An arginine on one of the target's strands lay in the middle of the site, with two tyrosines and two lysines on the surrounding surface and a methionine on a nearby loop. The target was a T9SS type A sorting domain-containing protein from Chryseobacterium, possibly just one domain of it, and the binder was a nanobody. All structures and binding changes described here came from computer modelling, with nothing measured.

Target sequence: MPPGEANQEKATFNVFPNPVAKGNTLYFNRAQGYELYDMSGKLTKKEKNALTIPTSELSSGIYVMKTTDGYTKRIIVK

Starting nanobody: EVQLLESGGGLVQPGGSLRLSCAASGRTGIFNSMAWFRQAPGKERELVSEISIRANIDYADSVKGRFTISRDNSKNTLYLQMNSLKPEDTAVYYCNALDFGRGALFEYWGQGTLVTVSS

Structure prediction before any mutation:
């Protein structure tokens, strides 16, 4: 059996709602550092540790999020 | 140089099936993420499905239960099995791959393969 710190199953990282209506807030299922890129590769947001991403300053479109623990996910802002 | 080459598009009747392939060359490892996008005439390009290095798989609501994304890492090839095809699935389908290095996102696109669903 794993040591006590391995008692939790590794949960799939999730961000919701996705798609998100512009102006609404994205929520993580656990705190993460992240970088958010637009589809041209430009970094648009970066936070060291967050539970949410506000979208009011983002243009509608598709973004790529990379988390500090290595998840990559495309985010759709409507 | 990384190149992505799609194949498997064609003309199919409603209810039919197609399997798309995307062969990647110019890279010895696996990409952080790969995806299928599609663009119908007069519409914005949309994400159809994605698969990441950590095996996160996601689908657009319009294709859930009908399409299956997978990849074969030994061949560096991405697949999209498309079943129960509908006329609204008609589009050019693009392969997309993402890598990260030196604090930057690297993004690669294929040239696309046309899928037409028509009676």
């Amino acid at each position: 059996m794993p040591p006590g710190e391995a008692n939790q199953e590794k949960a799939t990282f999730n961000v919701f709602p996705n798609p998100v209506a512009k102006g609404n807030t994205l929520y993580f299922n656990r705190a993460q550092g992240y970088e958010l890129y637009d589809m041209s590769g430009k970094l648009t947001k970066k936070e060291k540790n967050a539970l949410t991403i506000p979208t009011s300053e983002l243009s509608s479109g598709i973004y790529v999020m990379k988390t500090t623990d290595g998840y990559t996910k495309r985010i759709i802002v409507k | 140089e990384v190149q992505l080459l799609e194949s498997g598009g064609g003309l199919v009747q409603p209810g039919g099936s197609l399997r798309l392939s995307c062969a990647a060359s110019g890279r010895t490892g696996i990409f952080n993420s790969m995806a299928w996008f599609r663009q119908a005439p007069g519409k914005e390009r949309e994400l159809v499905s994605e698969i990441s290095i950590r095996a996160n798989i996601d689908y657009a609501d319009s294709v859930k239960g009908r399409f299956t994304i997978s990849r074969d890492n030994s061949k560096n090839t991405l697949y999209l099995q498309m079943n129960s095809l509908k006329p609204e699935d008609t589009a050019v389908y693009y392969c997309n791959a993402l890598d990260f290095g030196r604090g930057a996102l690297f993004e690669y696109w294929g040239q696309g393969t046309l899928v037409t669903v028509s009676s």

Residues are numbered sequentially along each chain, without an antibody numbering scheme. The central arginine was the target's Arg74. In the starting design, which served as the first lead, it met residues from the binder's framework and all three CDR loops.

## Variant 1: CDR3 positions 98 and 103

Relative to the starting design, L98M+G103S was predicted to disfavor complex formation. The binder's Leu98 had rested against the target's Val64 and Arg74, while Gly103 only grazed the target's Tyr37. The variant could not be placed reliably, so its contacts offered no explanation. Methionine is more flexible than leucine and serine restricts the backbone more than glycine, so either might have contributed.

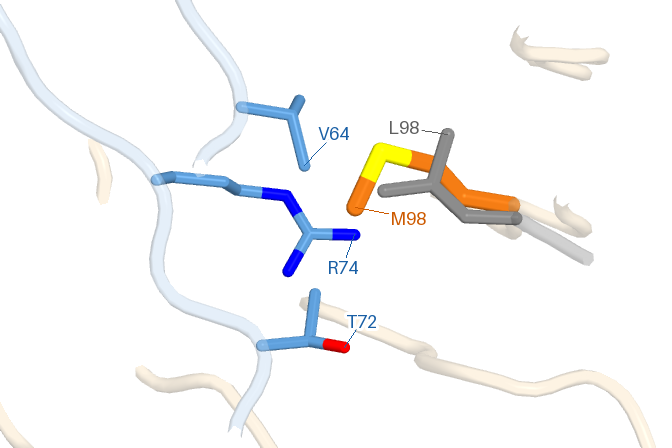
L98M is shown near Val64, Thr72 and Arg74, with the old side chain gray, the new one orange and target residues blue. The close-ups each come from a single predicted structure, whose polar contacts are dashed; the text counts only contacts that most of the models share.

## Variant 2: CDR2 position 50

For E50V, predicted binding was far lower. The binder's Glu50 had lain against the target's Arg74, forming a salt bridge with its side chain and a hydrogen bond with its backbone. No dependable pose emerged, but a valine side chain can make neither bond, so the arginine probably lost an important partner. Glu50 stayed.

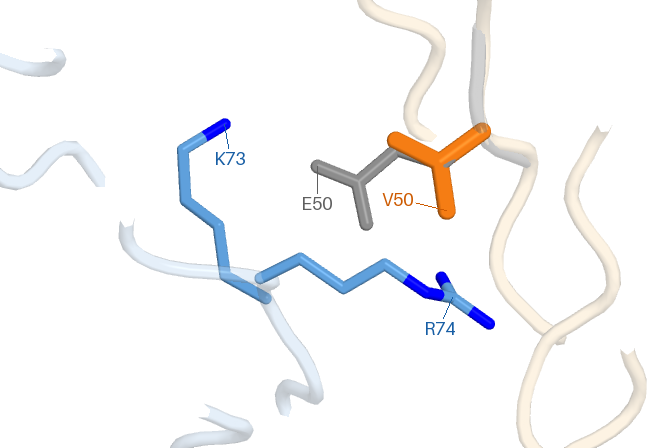
E50V is shown near the target's Lys73 and Arg74, with the variant laid onto the earlier design's pose.

## Variant 3: CDR2 positions 56 and 57

In the computational screen, N56Q+I57T was predicted to strengthen binding. The binder's Asn56 had leaned on the target's Tyr71. Glutamine, one methylene longer, kept that contact, reached the target's Thr12 and hydrogen-bonded to the backbone of Phe13. Position 57 made no consistent contact before or after. Extra reach was a plausible explanation, although the substitutions were not separated. Both entered the current lead.

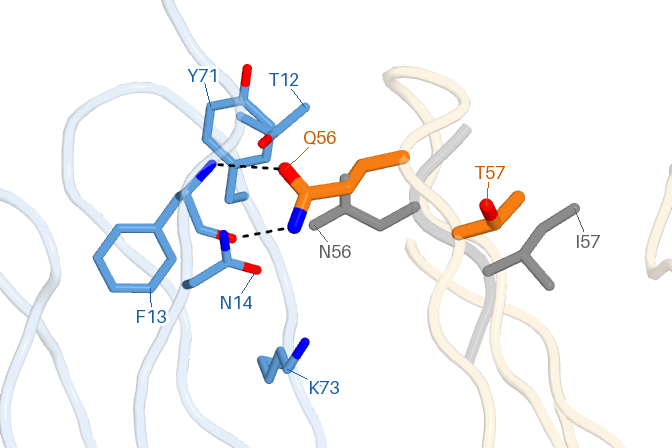
N56Q+I57T is shown with the target's Thr12, Phe13, Asn14, Tyr71 and Lys73.

## Variant 4: CDR2 position 56

Compared with the current lead, Q56E seemed to leave modelled complex formation essentially unaffected. Glutamate has glutamine's length but lacks its amide hydrogen-bond donor. It stayed against the target's Tyr71 and gave up Thr12 and the Phe13 bond, while the binder's Arg54 also left Tyr71. The Phe13 bond therefore appeared dispensable. Gln56 was retained.

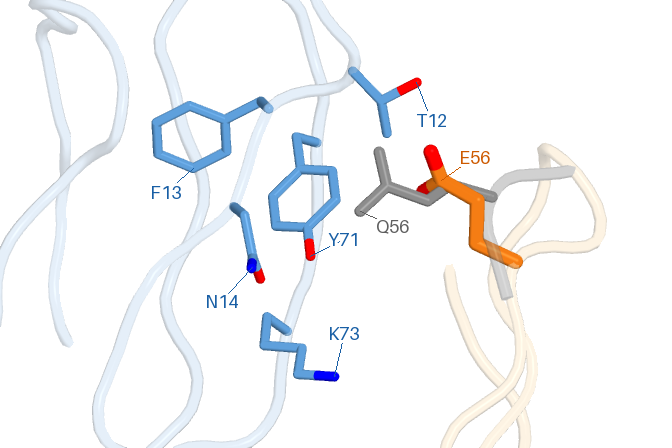
Q56E is shown with the target's Thr12, Phe13, Asn14, Tyr71 and Lys73.

## Variant 5: CDR2 position 52

For S52D, computed binding was higher. The binder's Ser52 had only brushed the target's Thr72. Aspartate settled against Tyr71 and Thr72 and hydrogen-bonded to the Thr72 backbone, as suits a short hydrogen-bond acceptor beside a strand. This apparently outweighed the loss of contact between the binder's Ala35 and the target's Arg74, and between the binder's Phe100 and Thr72. Asp52 joined the current lead.

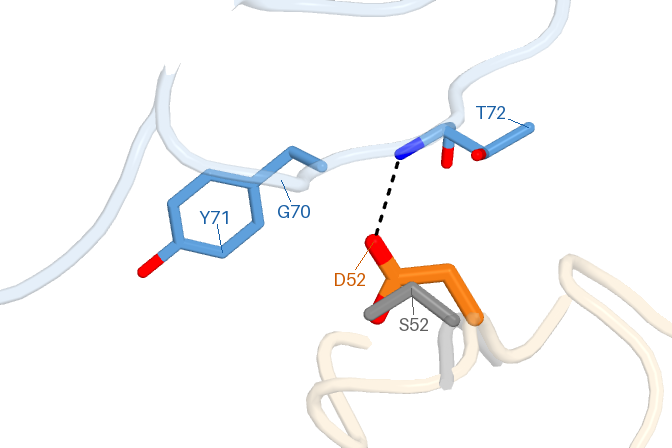
S52D is shown beside the target's Gly70, Tyr71 and Thr72.

## Variant 6: CDR1 position 33

The model predicted that S33R would weaken binding greatly. The binder's Ser33 had sat against the target's Thr72 and hydrogen-bonded to Arg74. The variant had no trustworthy pose, but a long, positive side chain there would probably crowd and repel the target's arginine. Ser33 was kept.

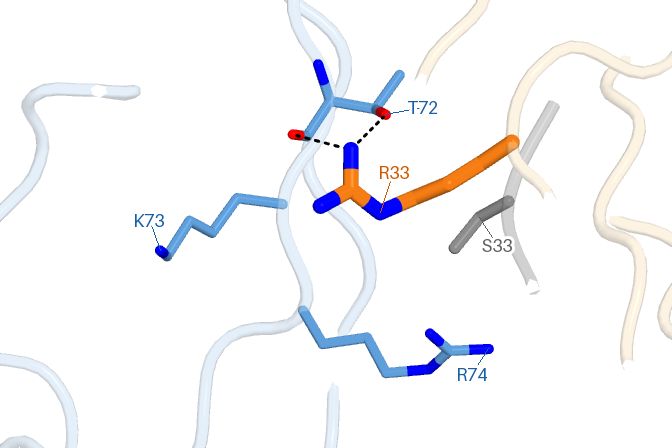
S33R is shown near the target's Thr72, Lys73 and Arg74.

## Variant 7: CDR3 positions 96 and 100

Against the current lead, N96Q+F100D appeared to disfavor the modelled complex. The binder's Gln96 preserved the hydrogen bond that Asn96 had made to the target's Arg74. Phe100 had covered the target's Tyr37, Val64 and Lys66, whereas aspartate met only Lys66, forming a salt bridge. An exposed ion pair may have been poor compensation for aromatic packing, though Gln96 could also have carried a cost. Neither was adopted.

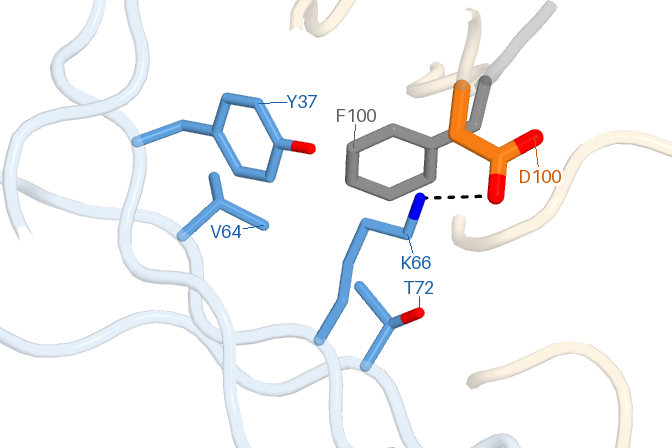
F100D is shown with the target's Tyr37, Val64, Lys66 and Thr72.

## Variant 8: positions 53 and 98

For I53F+L98Y, predicted binding was lower. The binder's position 53 merely skimmed the target's Gly70 with either side chain. Tyr98 kept leucine's contacts with the target's Val64 and Arg74, and also touched and hydrogen-bonded to Thr72. The binder's Asn32 and Phe100 gained contact with that threonine, but Ser33 and Asp52 lost theirs, including Asp52's bond to its backbone. The bulky ring may thus have displaced better interactions than it supplied. The pair was dropped.

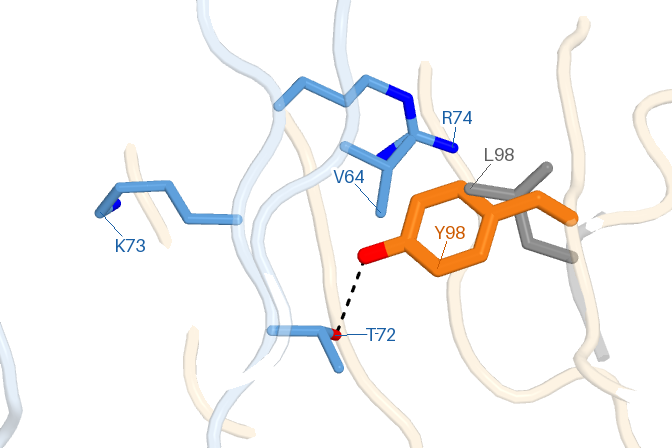
L98Y is shown with the target's Val64, Thr72, Lys73 and Arg74.

## Variant 9: positions 53 and 96

In the screen, I53L+N96S was predicted to weaken binding sharply. The binder's Leu53 lost isoleucine's faint contact with the target's Gly70, and Ser96 still hydrogen-bonded to the target's Arg74. A salt bridge that the binder's Glu50 made with the target's Lys73 in the current lead also disappeared. These modest changes did not explain so large a decline. The current lead stood.

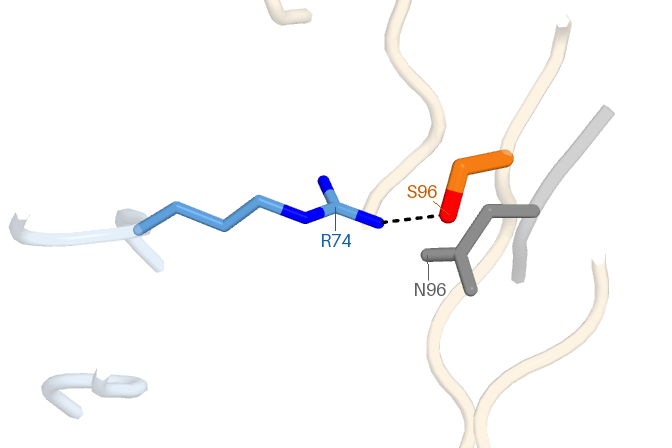
N96S is shown beside the target's Arg74.

## Variant 10: CDR3 positions 98 and 105

Relative to the current lead, L98D+L105A was predicted to strongly disfavor complex formation. The binder's Leu98 had pressed against the target's Val64 and Arg74, and Leu105 against Gly41 and Val64. Asp98 hardly reached the target and formed no salt bridge with Arg74, while Ala105 had no lasting contact. The bridge from the binder's Glu50 to Lys73 was also lost. Stripping the hydrophobic cover from Val64 was a likely cause, and both leucines stayed.

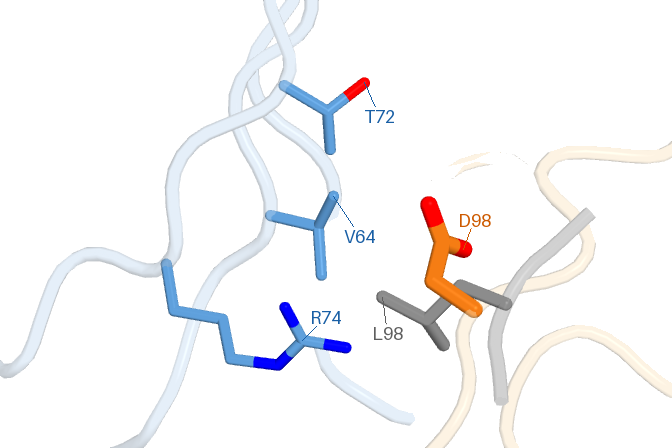
L98D is shown with the target's Val64, Thr72 and Arg74.

## Variant 11: CDR2 positions 52 and 58

For D52Q+D58E, expected binding was much lower. The binder's Asp52 had engaged the target's Tyr71 and Thr72, and Asp58 had formed a salt bridge with the target's Lys73. Both replacements were longer, and one removed a negative charge. Either could have spoiled a close polar fit, but without a reliable pose the cause remained uncertain. Both aspartates were retained.

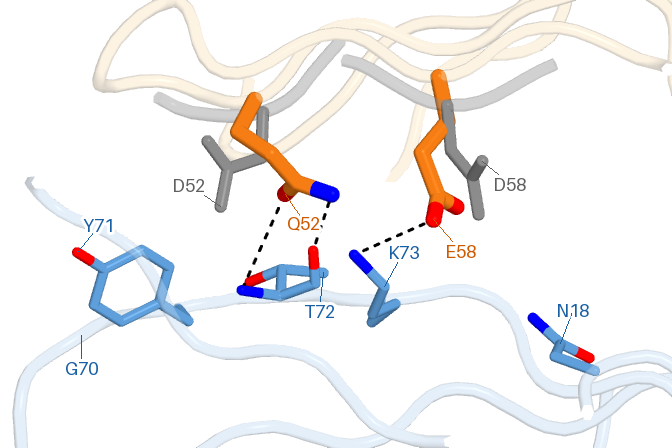
D52Q+D58E is shown with the target's Asn18, Gly70, Tyr71, Thr72 and Lys73.

## Variant 12: positions 33 and 100

The calculations predicted that S33H+F100W would weaken binding severely. The binder's His33 touched the target's Thr72 and Arg74 but lacked serine's hydrogen bond. Trp100 kept the target's Val64 and Lys66 and lost Tyr37. Arg74 also changed salt-bridge partners, from the binder's Glu50 to its Glu107. The added bulk may have disturbed the arrangement around the arginine, and the pair was set aside.

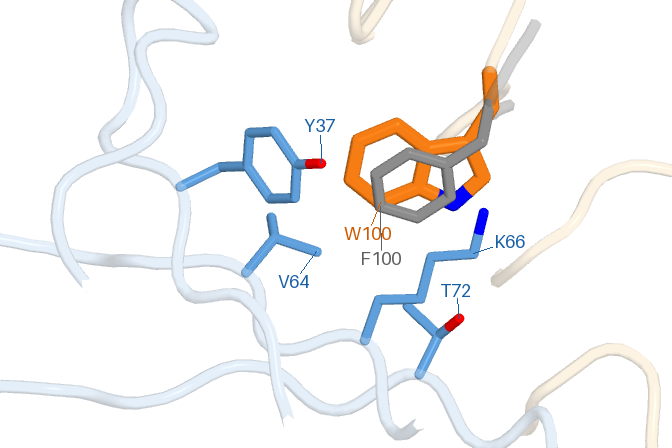
F100W is shown with the target's Tyr37, Val64, Lys66 and Thr72.

## Variant 13: CDR3 positions 104 and 107

Compared with the current lead, A104R+E107V seemed to favor formation of the modelled complex. The binder's Ala104 had made no regular contact, and arginine only grazed the target's Tyr37 and Gly41. Val107 lay against the target's Met39, as glutamate had, and the binder's Trp109 now joined it. Among other shifts, the binder's Phe100 traded the target's Val64 for Thr72. Nonpolar neighbors suit methionine, which may explain the gain, although Arg104 could have contributed. Both were carried forward.

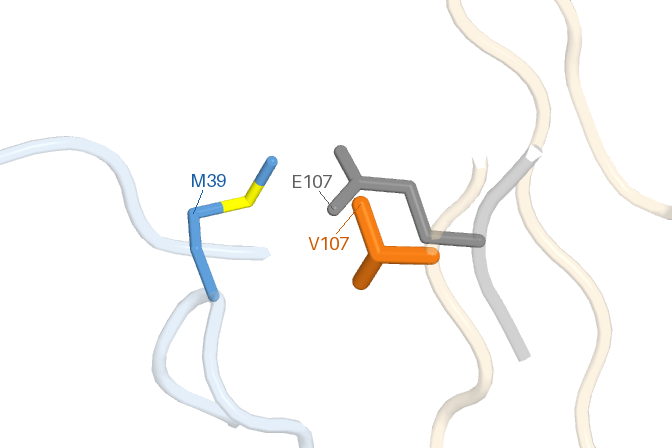
E107V is shown beside the target's Met39.

## Variant 14: positions 33 and 100

For S33K+F100V, modelled binding was lower. The binder's Lys33 hydrogen-bonded to the backbone of the target's Thr72 but lost serine's bond to Arg74. Val100 kept the target's Tyr37 and Lys66 without reaching Thr72. The binder's Ala35 and Leu47 also came away from Arg74, and Phe37 from the target's Ile62. As with arginine and histidine, a larger residue at 33 seemed to fit poorly, though Val100 might have shared the cost. Neither was kept.

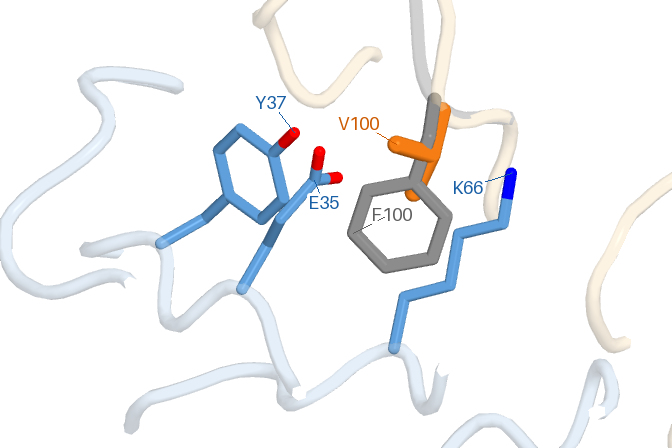
F100V is shown with the target's Glu35, Tyr37 and Lys66, with the old binder laid onto the new pose.

## Variant 15: positions 34 and 98

In the computational screen, M34I+L98V was predicted to strengthen binding. The binder's position 34 stayed in marginal contact with the target's Arg74. Val98 kept the target's Val64 but withdrew from Arg74, which gained a hydrogen bond from the backbone of the binder's Ser33. The binder's Asn32 also bonded to the target's Thr72. A compact hydrophobic residue may have covered Val64 while leaving more room for the arginine, or Ile34 may have adjusted CDR1. Both entered the current lead.

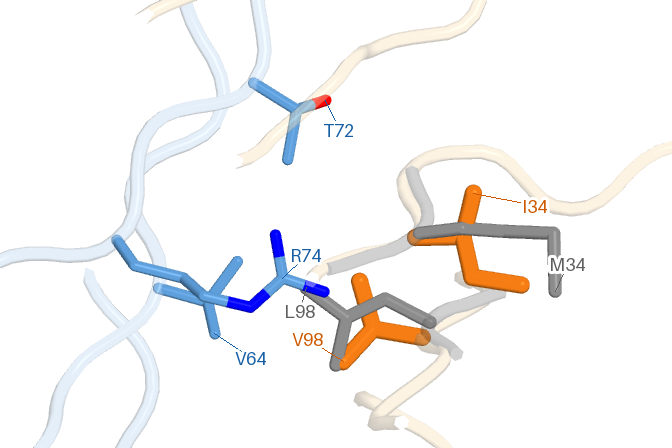
M34I+L98V is shown with the target's Val64, Thr72 and Arg74.

## Variant 16: positions 32 and 56

Relative to the current lead, N32S+Q56L appeared to leave predicted complex formation about the same. The binder's Ser32 lost asparagine's hydrogen bond to the target's Thr72, and Leu56 lay against the target's Thr12 and Tyr71 without bonding to Phe13. The Ser33 backbone bond also vanished, while the binder's Glu50 bridged to the target's Lys73 and Asp52 rested against Thr72 again. Gains and losses may have cancelled, and the current lead was unchanged.

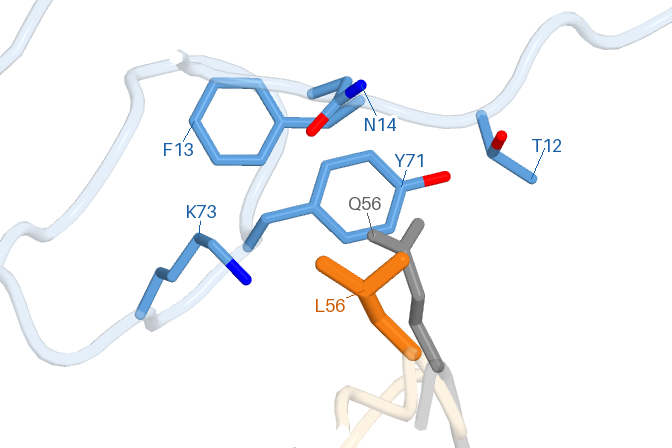
Q56L is shown with the target's Thr12, Phe13, Asn14, Tyr71 and Lys73.

## The resulting design

The best design was variant 15, carrying M34I+S52D+N56Q+I57T+L98V+A104R+E107V. It was predicted to bind far better than the starting nanobody, and its interface was modelled with confidence.

Final nanobody: EVQLLESGGGLVQPGGSLRLSCAASGRTGIFNSIAWFRQAPGKERELVSEIDIRAQTDYADSVKGRFTISRDNSKNTLYLQMNSLKPEDTAVYYCNAVDFGRGRLFVYWGQGTLVTVSS

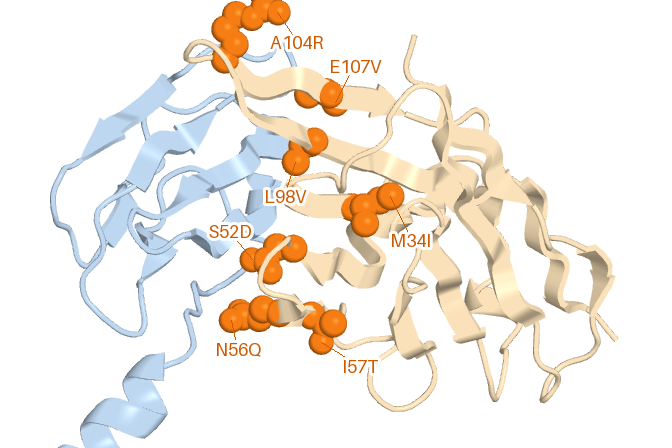
The whole final complex is shown with the target pale blue, the binder pale orange and side chains that differ from the start as orange spheres.

## What the target wanted

The predictions favored a close-fitting, polar setting for the target's Arg74: an acidic Glu50, a small Ser33 and Asn96 on the binder, with Ala35, Phe37 and Leu47 alongside. Next to it, short acidic side chains suited the strand, with the binder's Asp52 bonding to the target's Thr72 backbone and Asp58 pairing with Lys73. Binder position 56 was permissive, accepting glutamine, glutamate or leucine against the target's Tyr71.

Elsewhere the predictions favored hydrophobic cover. The binder's compact Val98 and its Leu105 met the target's Val64, Phe100 spanned Tyr37 and Lys66, and Val107 and Trp109 lay against Met39. These preferences were less certain because they came from paired substitutions.

The clearest things to avoid, by prediction, were losing the acid at binder position 50 and placing a large or positive residue at 33. Variants with a bulky or charged residue at 98, or with Asn96 or Phe100 replaced, also fared worse, even when they gained a hydrogen bond or salt bridge.